Mutations in an antibody Fv directed at ribosome hibernation promoting factor

The surface covered by the binder comprised several strands and adjoining loops of ribosome hibernation promoting factor from Alphaproteobacteria. At its center lay a loop bearing a phenylalanine between two glycines, with charged residues nearby. All structures were computed, and every verdict on binding came from a prediction of the interface rather than a measurement.

Target sequence: MEVTMAFRVSGRNLEVGEAMQERITERVRGATTKYFDGGFSGHATIGKDGFGYLTECVVHLDSGVTLEAEGMSADAYDSADKAADNIEKRLRRYKRKRTDHRDGRDKRTVS

Starting design: VH: QITLKESGPTLVKPTQTLTLTCTFSGFLIEKDRVGISWIRQPPGKALEWLASINYKDRKKYNPSLKSRLTVTKDTSKNQVVLTMTNMDPVDTATYYCARIDRGYFDYWGQGTLVTVSS VL: DIQMTQSPSSLSTSVGDRVTITCRASQDISKFLAWYQQKPGKAPKLLIYDADKLQSGVASRFSGSGSGTDFTFTISSLQPEDVATYFCQQYDPFPLTFGQGTKLEIK

The predicted pose of the binder on its target:
């Protein structure tokens, strides 16, 4: 059963093309399905911040847990990849925590 | 028209603290999601990045000088302030403020020469 | 920290000549390199960003190329007003670092 829900990608003073939206969404989907059985929703926002492009990513798991991560790079695609990598690190920690505590009763936001 | 201008003392004694102010106009840091950086250039030598501050008040410092540097901003006055402690004659340089956008500097002030001597 | 090495350190050539300056990064910086012009007693002026993109208002005789570690800055036909020192600068990762400069003179 497909358990993925809405995941939106937007820009701050930046047009985000379909390729970028698909890239981030598929990275987050791949990471989530690797470490979590349920569905997810959330969003990513990409924009400049003076030091580079900043991608901020928020993932809401069906378990009630919210994961947040960001990535920064001079390249917008790379900033998005870094944000997705960091979300994957959060998901990996979440899975290990649930495994160490026997089940998913420990519901908390990882940042 | 975008402009930046450095102000502060031009002569500082060794061990004193340098305070420089960058006053800018023609853009808003928060609206344009940019930052202000300080860069120095000793006479006849390469440029050296010192510090940057962005619209979210995030700060980055040159690691070799981090313990001596503080950068702050006052967006109501369109000003960014650099403080550098324990000045030494090797710190004699022209100090520039510049607008930073994605890591490069698209607009620069005219610079101010700061001489450090007894 | 990324070290930026420019070559040559100085160059003297004639009006109308093609000028080439190179910049080498100690590590892969993708295309995140800028070129600046600095005339005596003046602040640097941005010419090129992202290795090959011309800043608005900059003459088309200026160009840049390269990626990774090796970058080239070119003036297609040198003009008298191009006498200056030229600097490269990398901007990913921090700390931001500059090349030592190339002083360009007219014979």
């Amino acid at each position: 059963m497909e358990v993925t829900m809405a995941f939106r990608v937007s820009g701050r003073n930046l047009e985000v093309g379909e390729a970028m939206q698909e890239r981030i969404t598929e990275r987050v989907r791949g990471a989530t399905t690797k470490y979590f059985d349920g569905g997810f929703s959330g969003h990513a926002t990409i924009g400049k911040d003076g030091f580079g492009y900043l991608t901020e990513c928020v993932v809401h798991l069906d378990s009630g847990v919210t994961l947040e991560a960001e990535g920064m790079s001079a390249d917008a695609y790379d900033s998005a990849d870094k944000a997705a990598d960091n979300i994957e690190k959060r998901l990996r920690r979440y899975k290990r925590k649930r495994t160490d505590h026997r089940d998913g009763r420990d519901k908390r936001t990882v940042s | 028209q975008i402009t930046l201008k450095e102000s502060g003392p031009t002569l500082v004694k060794p061990t004193q603290t340098l305070t420089l102010t960058c006053t800018f106009s023609g853009f808003l840091i928060e609206k344009d999601r940019v930052g202000i950086s300080w860069i120095r250039q000793p006479p006849g030598k390469a440029l050296e990045w010192l510090a940057s501050i962005n619209y979210k008040d995030r700060k980055k410092y040159n690691p070799s000088l981090k313990s001596r540097l503080t950068v702050t901003k006052d967006t109501s006055k369109n000003q960014v302030v650099l403080t550098m402690t324990n000045m030494d004659p090797v710190d004699t340089a022209t100090y520039y403020c510049a607008r930073i956008d994605r890591g490069y500097f698209d607009y620069w002030g005219q610079g101010t020469l700061v001489t450090v001597s007894s | 920290d990324i070290q930026m090495t420019q070559s040559p350190s100085s160059l003297s050539t004639s009006v109308g000549d093609r000028v080439t300056i190179t910049c080498r990064a100690s590590q892969d910086i993708s295309k995140f390199l800028a070129w600046y012009q600095q005339k005596p007693g003046k602040a640097p002026k941005l010419l090129i960003y992202d290795a090959d993109k011309l800043q608005s208002g900059v003459a088309s005789r200026f160009s840049g190329s390269g990626s990774g570690t090796d970058f080239t800055f070119t003036i297609s036909s040198l003009q008298p007003e191009d006498v200056a020192t030229y600097f490269c600068q990398q901007y990913d990762p921090f700390p931001l670092t500059f090349g030592q400069g190339t002083k360009l003179e007219i014979k």

Numbering is sequential along each chain. Binder residues are marked VH or VL, and all others belong to the target.

In the starting model, VH S52, N54 and K60 and VL F94 surrounded target F51, while VH R33, R102 and G103 formed backbone hydrogen bonds with target G50. VH D101, K56 and R58 made salt bridges with target K48, E56 and E70, respectively.

Step 1 combined VH I to L at position 100 with VL F to Y at position 32, and the predicted effect on binding was favorable. In CDR-H3, leucine rested against target G50 and F51, which isoleucine had only grazed. In CDR-L1, tyrosine kept the ring contact with target A74 and D75 and added a hydrogen bond to D75. Either the closer fit or the new hydroxyl could have helped, and both mutations were carried forward.

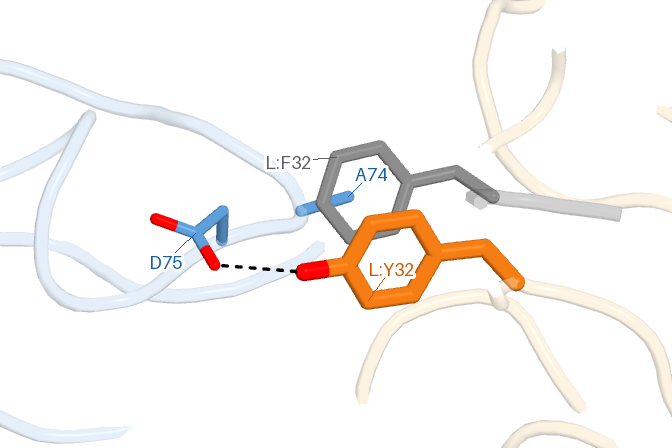
VL F to Y at position 32 beside target A74 and D75, with the old side chain gray, the new one orange and target residues blue. Throughout, dashed lines are the polar contacts of just the one model drawn; the text counts only contacts that most of the models share.

When step 2 introduced VH R to L at position 102 and VL Y to F at position 32, the prediction was looser binding. Leucine preserved the CDR-H3 arginine's contacts with target K48, G52 and Y53, whereas phenylalanine lost touch with target D75. That loss may have mattered, but the mutations were not separated.

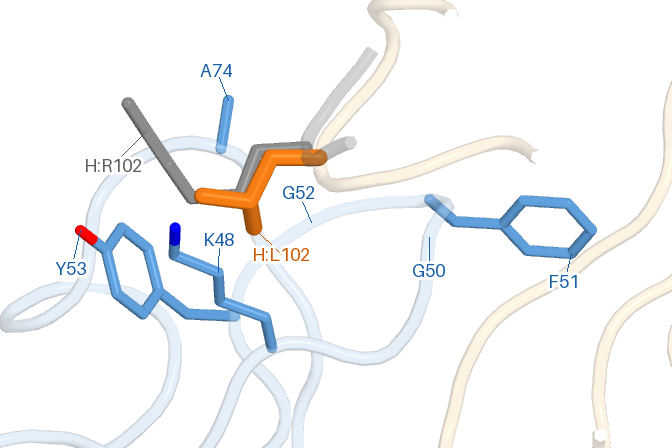
VH R to L at position 102, with target K48, G52 and Y53.

The step 3 variant, VH L to V at position 100 with VL Y to K at position 32, seemed in the model to bind far less strongly than the best design so far. The shorter valine withdrew from target F51 and scarcely reached G50. Lysine bonded to the backbone of target A74 but did not pair with D75. Poorer filling beside the central loop was a plausible contributor.

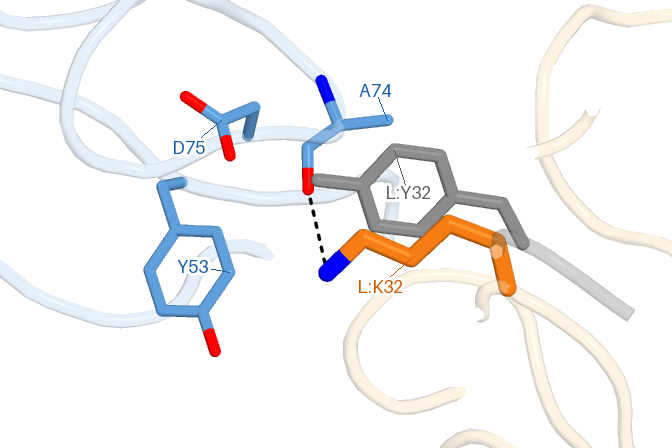
VL Y to K at position 32, with target Y53, A74 and D75.

For step 4, VL Y to L at position 32 and VL D to L at position 92, the prediction was, in short, much worse. Both original residues had touched target A74, the aspartate from CDR-L3. The variant could not be placed reliably on the target, leaving no new contacts to interpret.

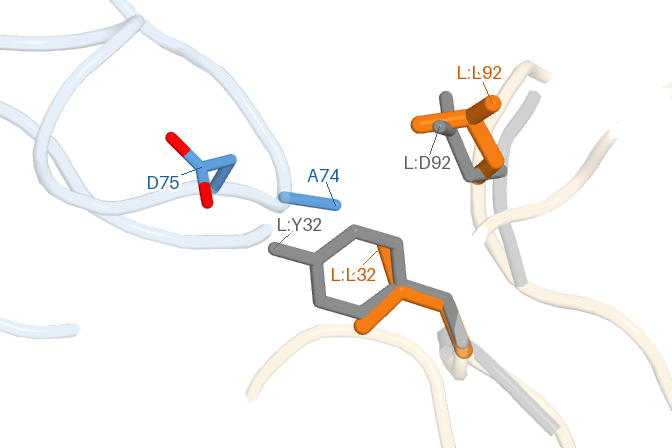
VL Y to L at position 32 and D to L at position 92, with target A74 and D75.

In step 5, VH D to N at position 101 likely made the Fv a looser binder, according to the prediction. The neutral amide gave up the salt bridge to target K48 and only brushed the loop, while hydrogen bonds from VH K31, R33 and N54 also disappeared. This suggested that the negative charge helped seat CDR-H3.

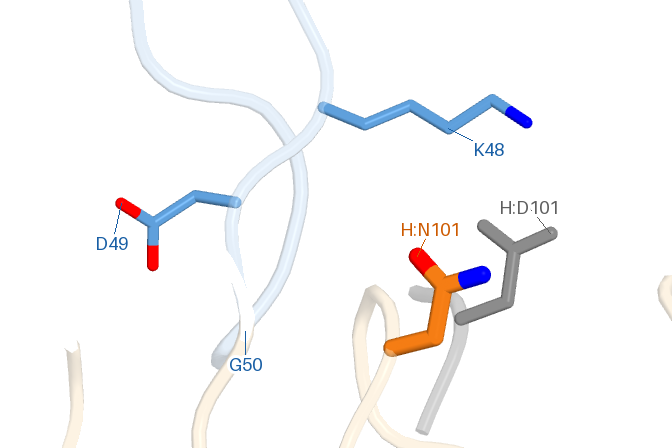
VH D to N at position 101, with target K48, D49 and G50.

Step 6, VH R to V at position 58, left the best design so far as the better predicted binder. Valine retained this CDR-H2 position's contact with target F51 but lost the salt bridge to E70. Nonpolar contact alone apparently could not replace a long, positively charged side chain.

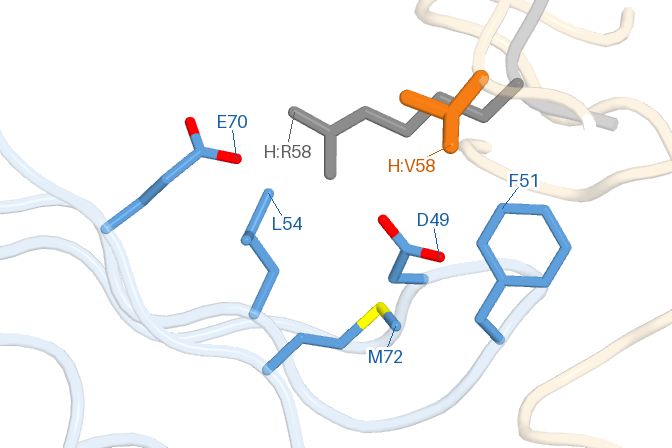
VH R to V at position 58, with target F51, E70 and M72.

Step 7 evaluated VH R to G at position 33, and the computed call was favorable. The CDR-H1 arginine had bonded to the backbone of target K48 and paired with E56, but it also pressed against the like-charged target R12. Glycine kept only the backbone bond to target G50. VH Y55 now hydrogen-bonded to target R12 and VH K56 met target L54, although VL Y32 lost its bond to target D75. Relief of repulsion and crowding probably outweighed the losses, and the mutation was carried forward.

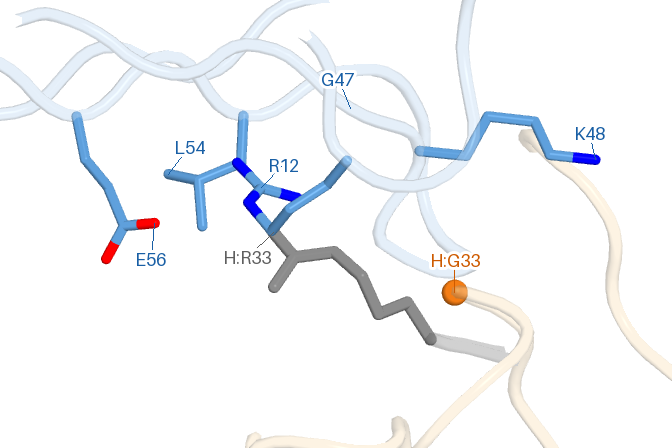
VH R to G at position 33, with target R12, K48 and E56.

With VH R to P at position 102 and VL Y to F at position 32, step 8 gave much looser predicted binding. Proline lost the contact with target K48 and the backbone bond to G50, while phenylalanine lay against target A74 and D75. Proline has no amide hydrogen and restricts the backbone, so disrupted pairing of the loops was a likely factor.

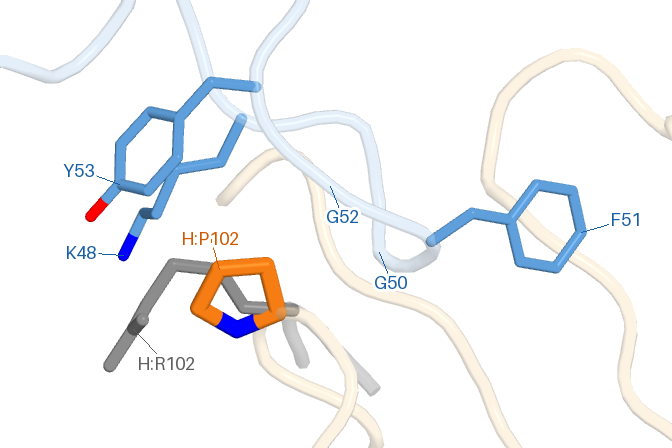
VH R to P at position 102, with target K48, G50 and Y53.

The step 9 variant, VH L to I at position 100 with VL Y to P at position 32, appeared by computation to bind less strongly than the best design so far. Isoleucine reached target G50 but not F51, and proline hardly met target A74. Thinner contact at either site could have been responsible.

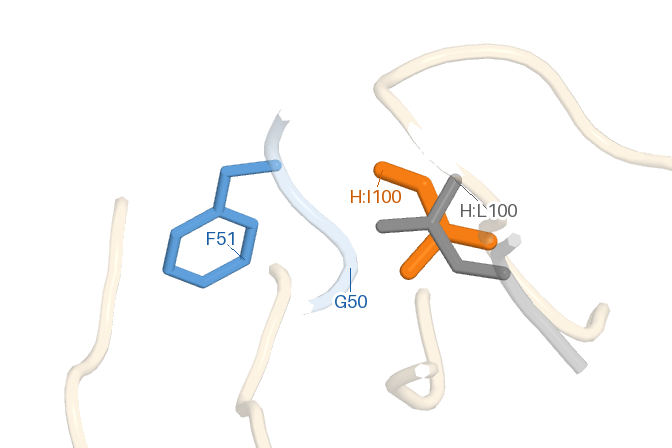
VH L to I at position 100, with target G50 and F51.

Step 10 was VH K to G at position 56, and its predicted outcome was, in a word, worse. The CDR-H2 lysine had lain along target L54 and paired with E56, whereas glycine made no lasting contact. Both the hydrocarbon stem and the charged tip of lysine seemed suited to this strand.

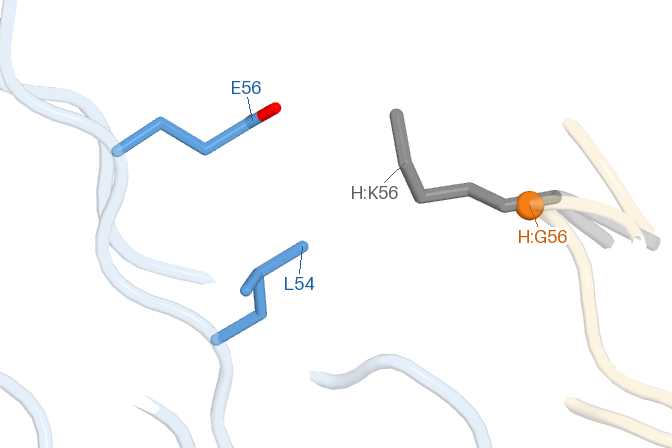
VH K to G at position 56, with target L54 and E56.

In step 11, VH R to E at position 102 and VL Y to G at position 32 were predicted to make a far looser binder. The mutations reversed a charge beside target K48, G52 and Y53 and removed a ring beside target A74. No dependable model of the complex emerged, so the cause remained open.

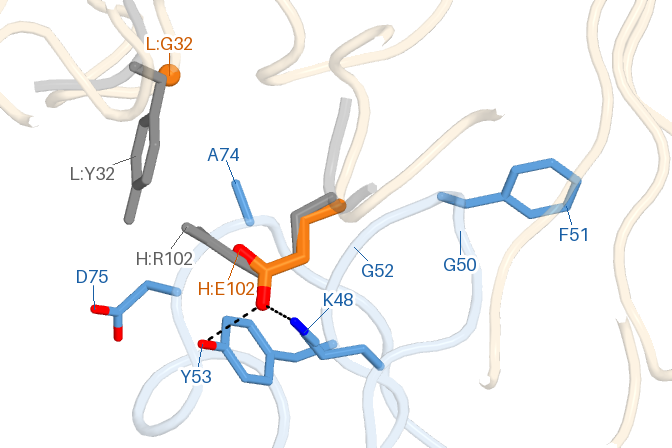
VH R to E at position 102 and VL Y to G at position 32, with target K48, Y53 and A74.

After step 12, VH G to A at position 33 with VH R to G at position 102, the best design so far remained much the better predicted binder. Alanine touched target R12 but lost the backbone bond to G50, and the new glycine gave up target K48, G52 and Y53. The salt bridge from VH D101 to target K48 also vanished, suggesting a wider disturbance around the loop.

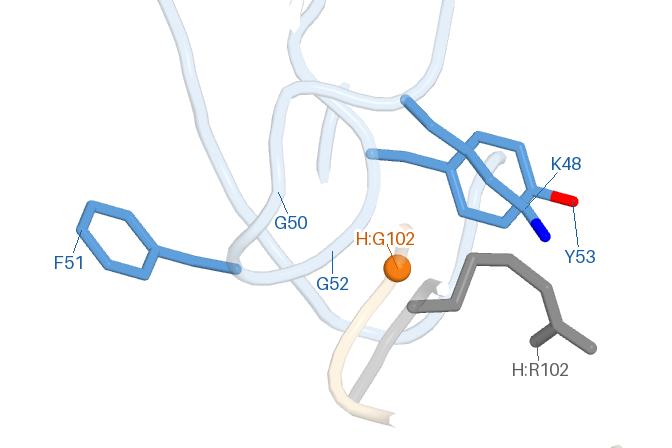
VH R to G at position 102, with target K48, G50 and Y53.

Step 13 tested VH N to D at position 54 with VH R to L at position 102, and the predicted effect was unfavorable. The CDR-H2 asparagine had hydrogen-bonded to the backbone of target D49. Aspartate lost that bond and put a negative charge near D49, while leucine again kept the arginine's contacts. Repulsion was a reasonable explanation, although leucine may have shared the cost.

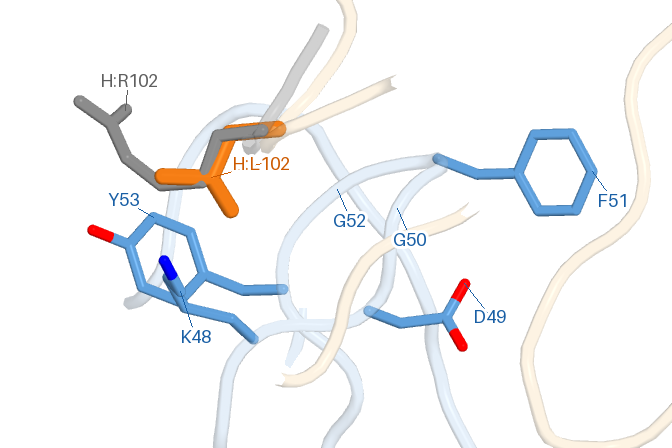
VH R to L at position 102, with target K48, D49 and Y53.

Introducing VH R to H at position 102 in step 14 led to looser modelled binding. Histidine kept the contacts with target K48, G50, G52 and Y53 and even added a hydrogen bond to the backbone of A74. The contacts did not explain the decline.

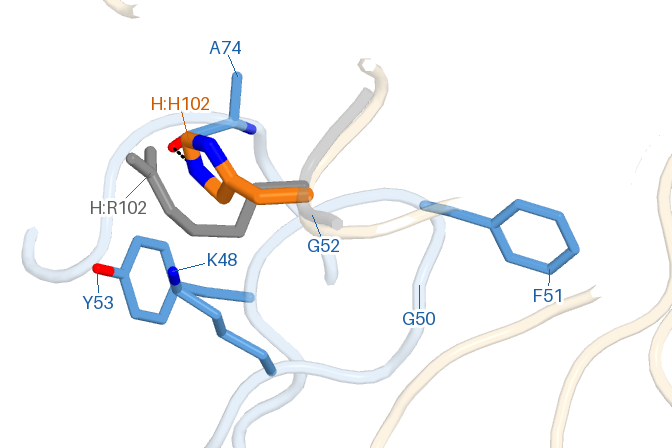
VH R to H at position 102, with target K48, Y53 and A74.

The step 15 variant, VH S to F at position 52, seemed in the prediction to bind far less strongly than the best design so far. Serine had touched target F51, and the ring reached G50 as well. Although VH W49 and VL L96 also gained contact with target F51, VH N54 lost it, and VH K56 and R102 parted from target L54 and G52, respectively. The added bulk probably distorted the pocket around the loop.

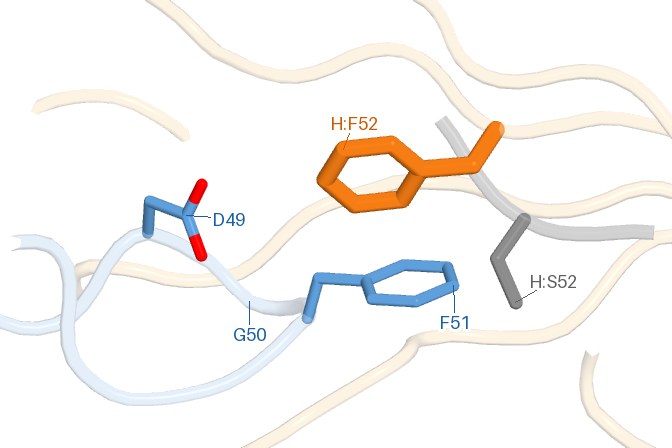
VH S to F at position 52, with target D49, G50 and F51.

Step 16, VH R to G at position 102 alone, could be summed up as worse for predicted binding. The backbone bond to target G50 survived, but the contacts with K48, G52 and Y53 did not. New hydrogen bonds from VH Y104 to target K48 and from VL Y32 to target D75 apparently did not compensate. The decline was smaller than in step 12, implying that VH A33 had added a cost there.

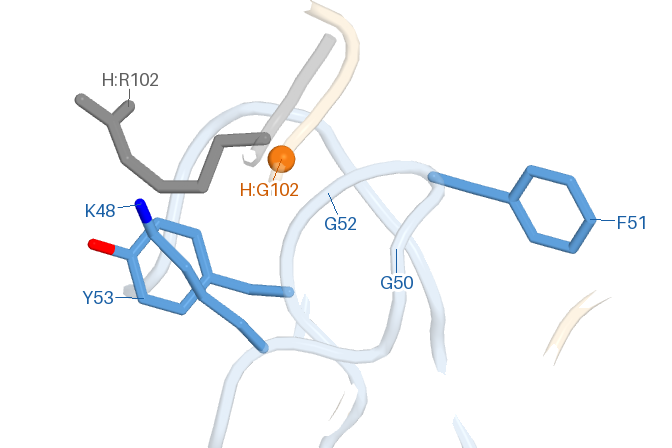
VH R to G at position 102, with target K48, G52 and Y53.

In step 17, VH R to S at position 102 and VL Y to K at position 32 left predicted binding neither clearly tighter nor looser, and were not carried forward. Serine kept only the backbone bond to target G50, while lysine stayed against target A74 and added a bond to its backbone. The effects may have offset each other. The result suggested that the arginine was not indispensable, and that valine had been the greater liability in step 3.

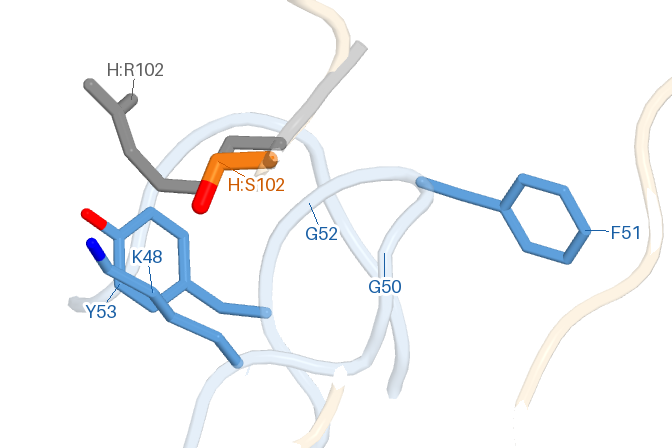
VH R to S at position 102, with target K48, G50 and Y53.

The best design overall came from step 7 and combined VH R to G at position 33, VH I to L at position 100 and VL F to Y at position 32. It was predicted to bind far better than the starting design, with moderate confidence in its modelled interface.

Final design: VH: QITLKESGPTLVKPTQTLTLTCTFSGFLIEKDGVGISWIRQPPGKALEWLASINYKDRKKYNPSLKSRLTVTKDTSKNQVVLTMTNMDPVDTATYYCARLDRGYFDYWGQGTLVTVSS VL: DIQMTQSPSSLSTSVGDRVTITCRASQDISKYLAWYQQKPGKAPKLLIYDADKLQSGVASRFSGSGSGTDFTFTISSLQPEDVATYFCQQYDPFPLTFGQGTKLEIK

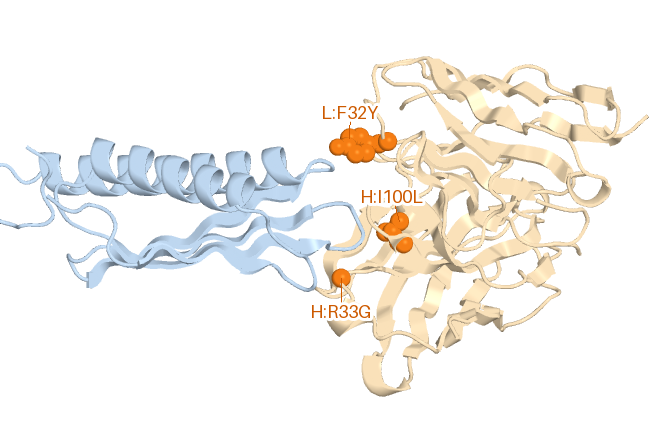
The final complex, with the target pale blue, the binder pale orange and side chains that differ from the start as orange spheres.

Overall, the predictions favored a binder that held target G50 through backbone hydrogen bonds from VH positions 33, 102 and 103 and enclosed target F51 without crowding it. They preferred glycine at VH 33, a small side chain at VH 52 and complementary charges around the loop: an acid at VH 101 for target K48, and long basic side chains at VH 56 and 58 for target E56 and E70. Arginine was unsurpassed at VH 102, although serine roughly matched it when paired with VL K32. Leucine at VH 100, asparagine at VH 54 and tyrosine at VL 32 were supported only by paired mutations. The predictions argued against arginine at VH 33 beside target R12, a bulky ring at VH 52 and removal of the flanking charges, and, less directly, against an acid beside target D49 or any mutation that broke the backbone pairing with target G50.